Mutating a helical minibinder against a Botrytis BTB domain-containing protein

Target, a BTB domain-containing protein from Botrytis: MSLSTIRLDPWGDLTLRIGPDGATDDYIVCPRTLARASPVFERMLYGGFAEREPSTRAAVGEWIVRLPEDNSKTMGLFLSIIHGNYDETLQDLSLDEIYHLTAVVHYYDATKVLRPWAEIWINHVASLVEDVNTPMLRVLWIAWELGSISLFRIVSRHILLEFDTADFEDALSCSSTQTPLGVLGTS

Starting binder, 68 residues: SLSEEEKDRAIAKDPEKKKLRKKTMRYVAEYLDLEEIEAAGEEDPEDVKRRKKKAMKKIKKTARKLLA

Modelled complex:
């Protein structure tokens, strides 16, 4: 039983049922569009796996592929992009949304479909780097996946500075009366 | 000293630095997987914290080489 049904293709003959049992959403999609965008879907749908096209393509709902480990909202963004549904909200994704989207699209080997938004998303996450609460390893992932060398280098530097600070604080807590003044000269 | 554009080009062109970026990202992926395990509560939290710390040390080691 699905919570919702979203039709992304007017003639779609494949249903992707996404999410854990009892909380799934159904996406009616074009299987050839999936295969064109994603070698992973190509192998899944046309490579002889259990998810392959059935011998009869009668009605909507007869070709169902379950993806219980995928997040429905994030997959919905990916599926919308590859079906040409370019919602304006794609320009305003949060860091968390960009991270999860790049991660799932990487899994499906389809990162190139994100190219139209890469610069906007890179600029957005780059603007967050000076915030101490920013999850720097997720930014590093985004920079790597979307191909920003400059952001990758900047974030790597921030990560190194965090380690040096933590080491100093650990030393102070472990030896409150024995902090050697010469330690600062050796690093 | 190199401009920011020169530093970016040096990292992009050098095959050794490309390998370092890839190695860094393997350890980053390990760390991020451990964060998901920690959030799910599937394993001993102290063991997960120790493994995250080890992964972070590897990330920093390869990042230092990358930025040198």
């Amino acid at each position: 039983m699905s919570l919702s049904t979203i039709r992304l293709d007017p003639w779609g003959d494949l249903t992707l049922r996404i999410g854990p049992d009892g909380a799934t959403d159904d996406y009616i999609v074009c299987p050839r569009t999936l295969a064109r965008a994603s070698p992973v879907f190509e192998r899944m749908l046309y490579g002889g796996f259990a998810e392959r096209e059935p011998s009869t393509r009668a009605a909507v709902g007869e070709w169902i592929v379950r993806l219980p480990e995928d997040n429905s909202k994030t997959m919905g963004l990916f599926l919308s992009i590859i079906h040409g549904n370019y919602d304006e909200t794609l320009q305003d994704l949060s860091l968390d949304e960009i991270y999860h989207l790049t991660a799932v699209v990487h899994y499906y080997d389809a990162t190139k479909v994100l190219r139209p938004w890469a610069e906007i998303w890179i600029n957005h996450v780059a603007s967050l780097v000076e915030d101490v609460n920013t999850p720097m390893l997720r930014v590093l992932w985004i920079a790597w996946e979307l191909g920003s060398i400059s952001l990758f280098r900047i974030v790597s530097r921030h990560i190194l500075l965090e380690f040096d600070t933590a080491d100093f604080e650990d030393a102070l807590s472990c030896s409150s009366t024995q902090t050697p003044l010469g330690v600062l000269g050796t690093s | 000293s190199l401009s920011e554009e020169e530093k970016d080009r040096a990292i992009a062109k050098d095959p050794e630095k490309k390998k370092l970026r890839k190695k860094t990202m393997r350890y980053v992926a390990e760390y991020l997987d451990l964060e998901e395990i920690e959030a799910a509560g599937e394993e001993d939290p102290e063991d997960v914290k120790r493994r995250k710390k080890k992964a972070m040390k590897k990330i920093k080691k390869t990042a230092r080489k990358l930025l040198a």

The binder's three helices meet a mostly helical site. Helix 1 faces the target's Ile149 and Arg153, helix 2 covers Leu137, Trp141 and Trp144, and helix 3 reaches Ile159, Leu160 and Phe163. All structures and binding outcomes here come from a structure prediction model, and none is measured. Each step mutates the baseline, the best design so far, and is compared with it.

1. R9E with R64S is predicted to strengthen binding, and this design becomes the baseline. Binder position 9 has no steady contact before or after. On helix 3, Ser64 keeps the arginine's contact with target Leu160 but loses its salt bridge to Asp164, while binder Leu67 gains Leu160. These contacts do not clearly explain the gain.

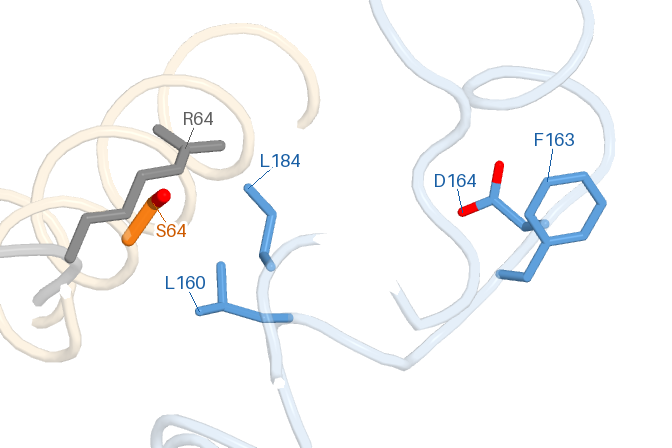
R64S near target Leu160, Phe163 and Asp164, with the old side chain gray, the new one orange and target residues blue. Dashes in these pictures mark polar contacts in a single prediction; the text follows the consensus of the predictions, so the two can differ.

2. With K7Y, K22I, M25W and L32Q, predicted binding is far weaker, and the model cannot place the binder reliably. In the baseline, Met25 on helix 2 nestles among target Leu140, Trp141, Trp144 and Phe152. Tryptophan may be too bulky there, but the other mutations also alter contacts, with target Arg153, Trp144 and Tyr99.

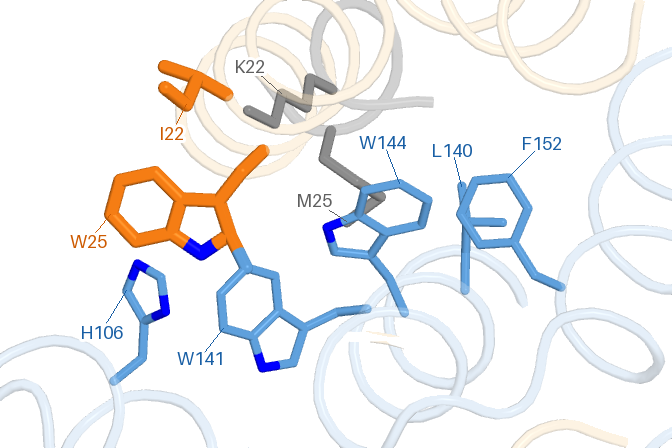
M25W and K22I beside target Leu140, Trp141, Trp144 and Phe152.

3. E4V, K7A, K53R and L66Q together leave predicted binding about the same, and are not kept. Binder positions 4 and 7 both release target Arg153, so an attraction and a repulsion disappear together and may cancel. Gln66 stays against target Phe152 and adds a hydrogen bond to Ser156, while binder Ala63 and Leu67 lose Leu160.

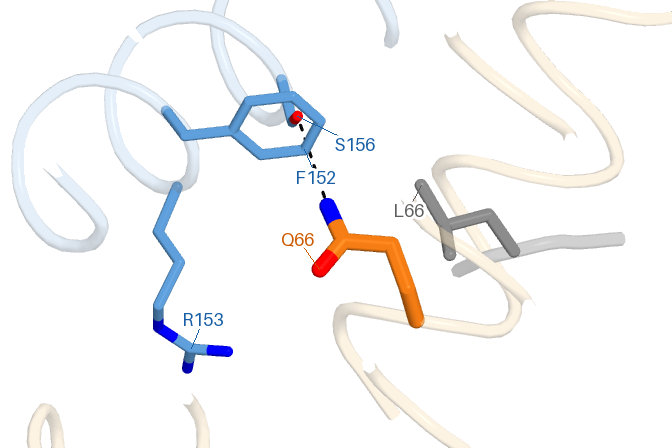
L66Q with target Phe152, Arg153 and Ser156.

4. The design carrying A12S, R21L, K53Q and K60Q is predicted to bind much more weakly. Binder positions 12 and 21 lose target Ile149, and Gln60 trades Ile159 and Leu160 for Phe163. The binder shifts, breaking the bonds from its Glu4 to target Arg153. No single mutation can be blamed.

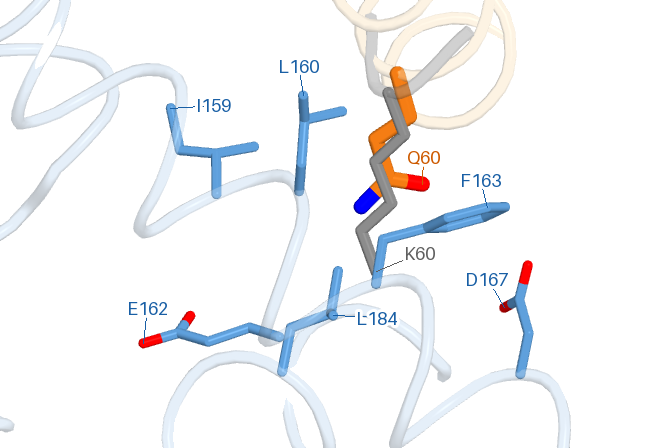
K60Q near target Ile159, Leu160 and Phe163.

5. K53R alone makes no appreciable difference to predicted binding, and the baseline stands. The exchange preserves the positive charge on helix 3, and neither side chain holds a steady contact with the target.

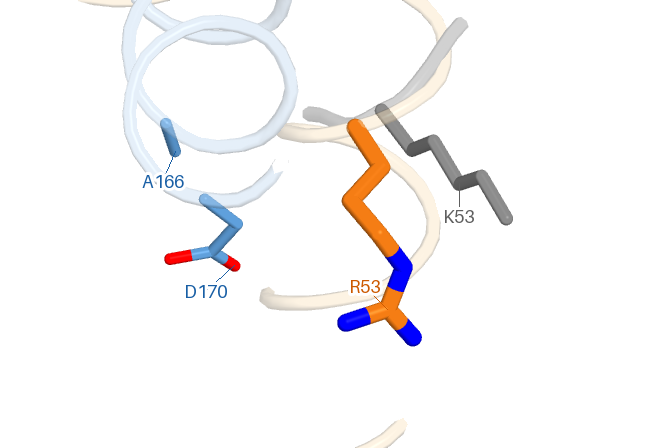
K53R with target Ala166 and Asp170.

6. D8V plus V28L is predicted to weaken binding sharply, leaving no trustworthy pose. The binder's Asp8 lies against target Ile149 and Ser150 and pairs with Arg153, a salt bridge that valine cannot make. Leucine might also crowd the place where Val28 meets target Leu137, but the two effects are not separated here.

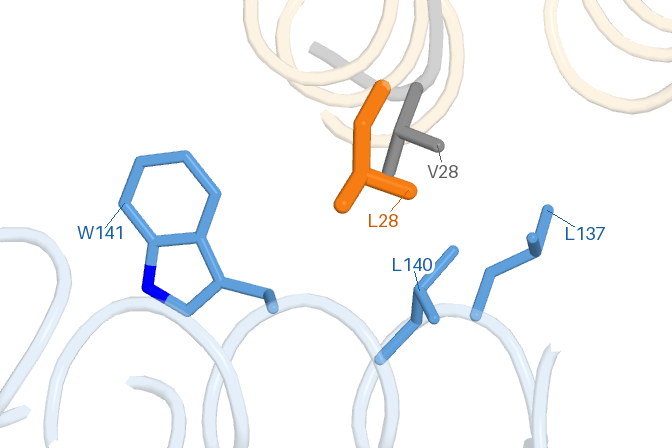
V28L beside target Leu137, Leu140 and Trp141.

7. R21Y is about level with the baseline by the score and is set aside. On helix 2, tyrosine retains the arginine's contacts with target Trp144 and Phe152 but loses Ile149, and the binder shifts. This aromatic patch apparently does not require a positive charge.

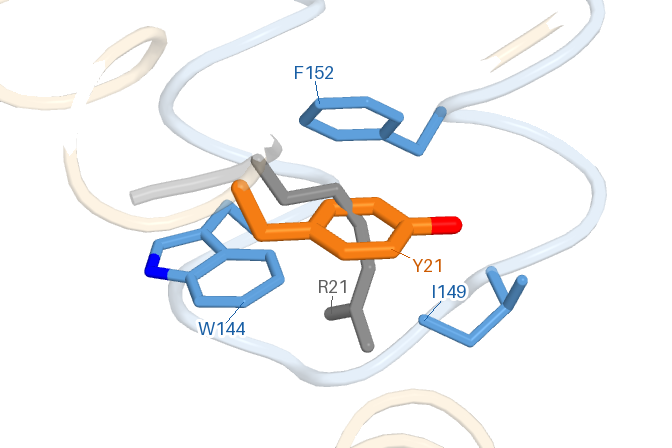
R21Y with target Trp144, Ile149 and Phe152.

8. Predicted binding is far weaker with E4M. The binder's Glu4 forms a salt bridge and a backbone hydrogen bond with target Arg153, whereas methionine finds no steady partner, and binder Lys7 also leaves that arginine. Since E4V is tolerated alongside K7A in step 3, the acid may matter chiefly while Lys7 supplies a competing positive charge.

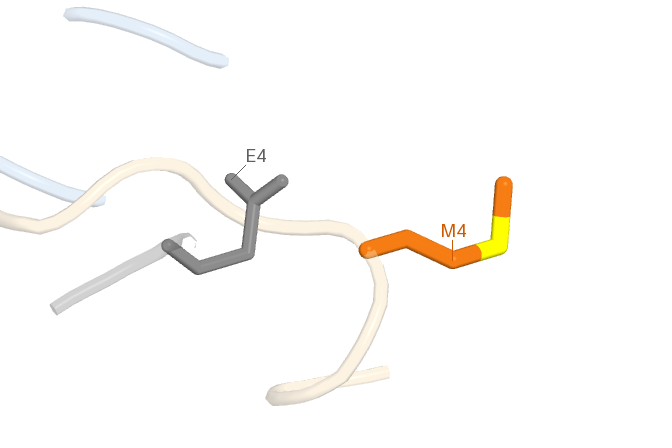
E4M, with the old binder laid onto the new pose and no target residue close enough to draw.

9. Combining D8G, A63V, S64N and L66M gives a design inferior by the score. Gly8 gives up the salt bridge and only grazes target Ile149 and Arg153, while binder residues 11, 12 and 21 lose Ile149. On helix 3, Val63 adds target Ser156, Asn64 scarcely reaches Leu160, and Met66 keeps Phe152. A loosened helix 1 is a plausible cause, especially as glycine is a poor helix former.

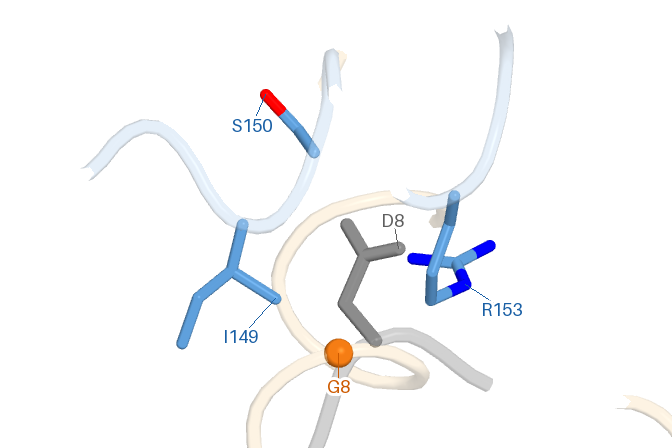
D8G near target Ile149, Ser150 and Arg153.

10. K7Q, V28E, Y31N and K53R are together predicted to weaken binding greatly, and no dependable pose emerges. The binder's Val28 and Tyr31 both cover target Leu137 in the baseline. Putting a charge and a small amide against this hydrophobic residue is probably costly, although neither is tested alone.

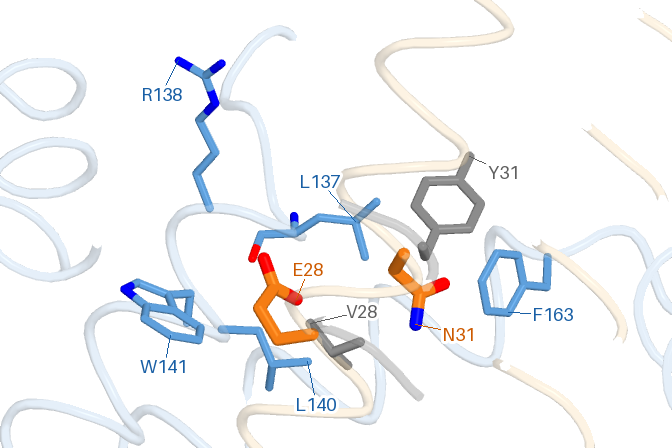
V28E and Y31N around target Leu137, Arg138 and Trp141.

11. With E4L and D8H, the binder is predicted to bind far more weakly. Both acids that pair with target Arg153 are gone, and the pose moves: Leu4 now meets target Arg115 and Leu146, and His8 meets Trp144 and Gly147. These new contacts seem a poor substitute for the salt bridges.

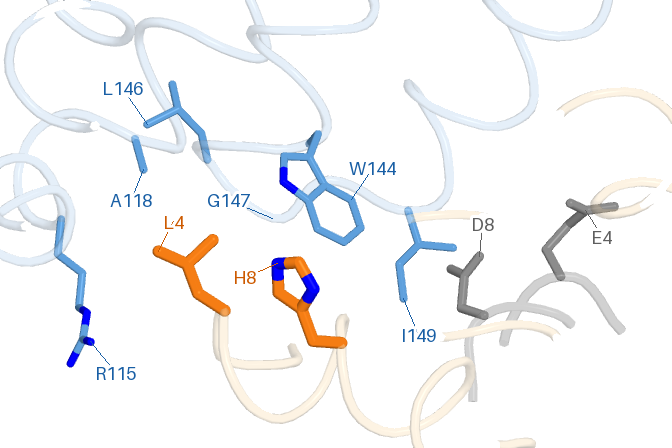
D8H and E4L near target Arg115, Trp144, Leu146 and Gly147, with the old binder laid onto the new pose.

12. A63L is predicted to bind more tightly and is carried forward as the baseline. On helix 3, alanine reaches only target Leu160, whereas leucine also reaches Ser156 and Ile159, although binder Ser64 loses Leu160. The larger hydrophobic side chain probably fills space that alanine leaves empty.

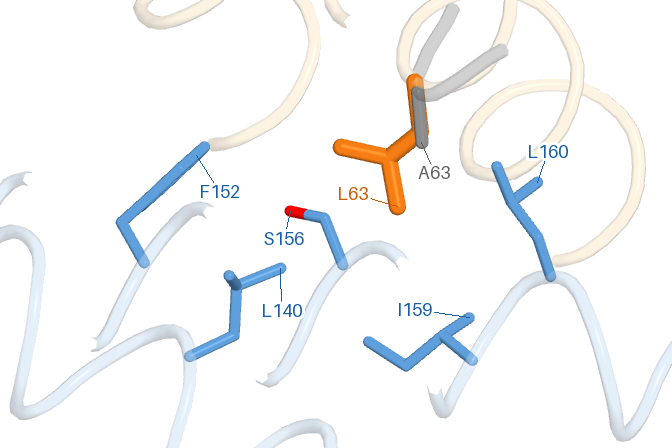
A63L among target Ser156, Ile159 and Leu160.

13. After R21K, M25T, L66R and L67E, predicted binding is much weaker and the pose is uncertain. Threonine shortens the binder's reach into the aromatic cluster around Met25. Charges also replace Leu66, which rests on target Phe152, and Leu67, which spans target Arg153, Ser156, Arg157 and Leu160. The combined loss of hydrophobic surface is a likely explanation.

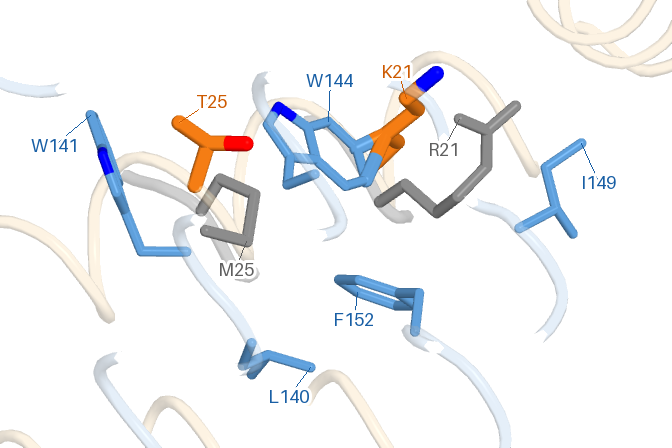
M25T and R21K beside target Trp141, Trp144 and Phe152.

14. The set I11L, R21K, E36Q and L67G is far inferior by the score. Leu11 loses target Ile149 and Arg153, and Gly67 has no steady contact left. Lys21 moves from target Phe152 to Trp144, position 36 remains marginal, and the shifted binder loses the Glu4 bonds to target Arg153. Weakened packing on both helix 1 and helix 3 may be responsible.

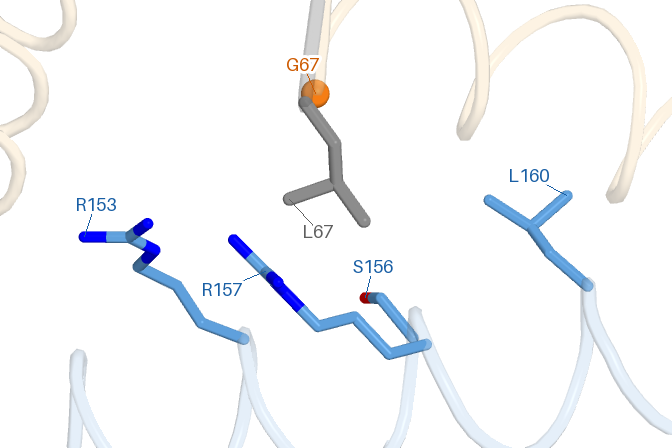
L67G with target Arg153, Ser156, Arg157 and Leu160.

15. A10Q with R21Q leaves predicted binding essentially unchanged, so neither is retained. Binder position 10 stays clear of the target, while Gln21 keeps target Phe152 and adds Trp144. As in step 7, position 21 accepts an uncharged residue that can lie against these rings.

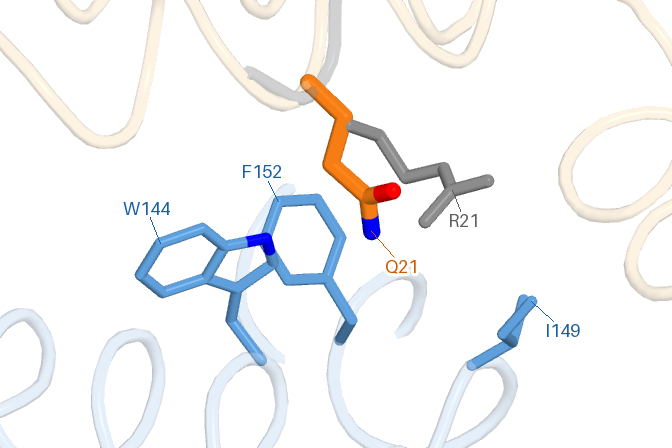
R21Q with target Trp144, Ile149 and Phe152.

16. D8V by itself is predicted to weaken binding severely. Valine still touches target Ile149 but loses Ser150 and the salt bridge to Arg153, and the binder's Glu4 loses its hydrogen bond to that arginine. Asp8 thus appears to anchor helix 1, consistent with steps 6, 9 and 11.

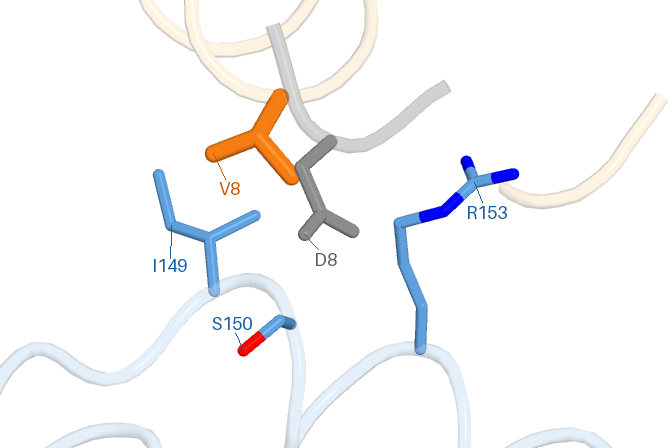
D8V near target Ile149, Ser150 and Arg153.

17. With K7E, I11M, D14N and M56L, predicted binding is stronger, and this design becomes the baseline. Glu7 replaces a like-charge encounter with salt bridges to target Arg153 and Arg157, as binder Glu4 gives up its bonds to Arg153. Met11 adds target Phe152, Leu56 moves from Leu137 to Phe163 and Val183, and Asn14, in a loop, has no steady contact. Binder Leu32 and Glu36 also gain target Arg138 and His100, respectively. The charge reversal is an appealing explanation, but it is not isolated.

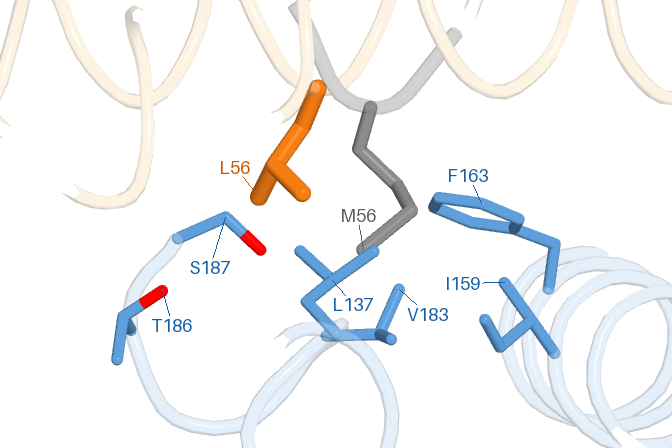
M56L among target Leu137, Phe163 and Val183.

18. Y31F has little effect on predicted binding and is not adopted. Phenylalanine still covers target Leu137 but cannot make the tyrosine's hydrogen bond to the backbone of Gly182. The hydroxyl therefore seems dispensable.

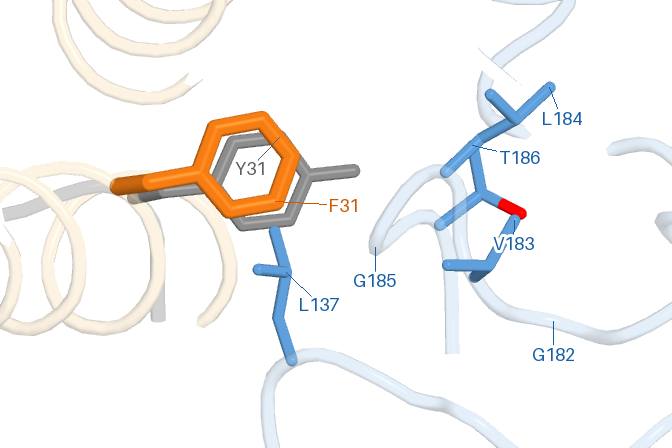
Y31F with target Leu137, Gly182 and Val183.

The best design is that of step 17, which carries K7E, R9E, I11M, D14N, M56L, A63L and R64S. It is predicted to bind far more tightly than the starting binder, with a confidently modelled interface.

Final binder: SLSEEEEDEAMAKNPEKKKLRKKTMRYVAEYLDLEEIEAAGEEDPEDVKRRKKKALKKIKKTLSKLLA

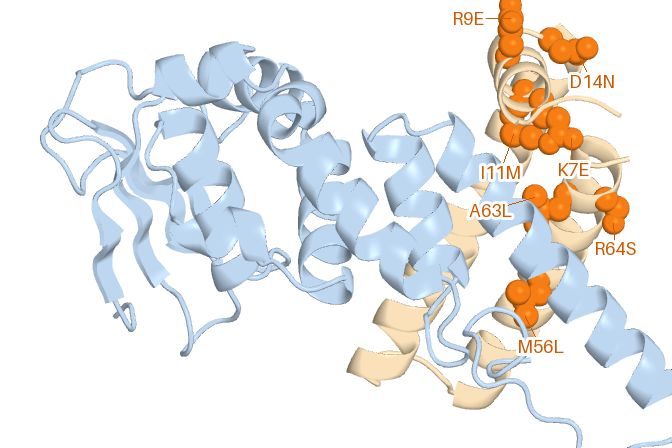
The final complex, with the target pale blue, the binder pale orange and side chains that differ from the start as orange spheres.

Against this target, the predictions favor acidic residues on helix 1 facing Arg153 and Arg157. The binder's Asp8 has the clearest support, Glu4 appears important while Lys7 is present, and Glu7 belongs to the best combination.

The rest of the interface is mainly hydrophobic. Leucine at binder position 63, against target Ser156, Ile159 and Leu160, is the only improvement traced to a single mutation. The best design also places Met11 on target Ile149, Met25 in the aromatic cluster, Val28 and Tyr31 on Leu137, Leu56 on Phe163 and Leu67 on Leu160, though the evidence for these comes largely from grouped mutations. Binder positions 21 and 53 tolerate some variation, and position 31 accepts either aromatic residue tried.

The predictions argue against removing the acid at position 8 and, less conclusively, against resizing Met25 or putting charged or very small residues in place of Val28 or Leu67.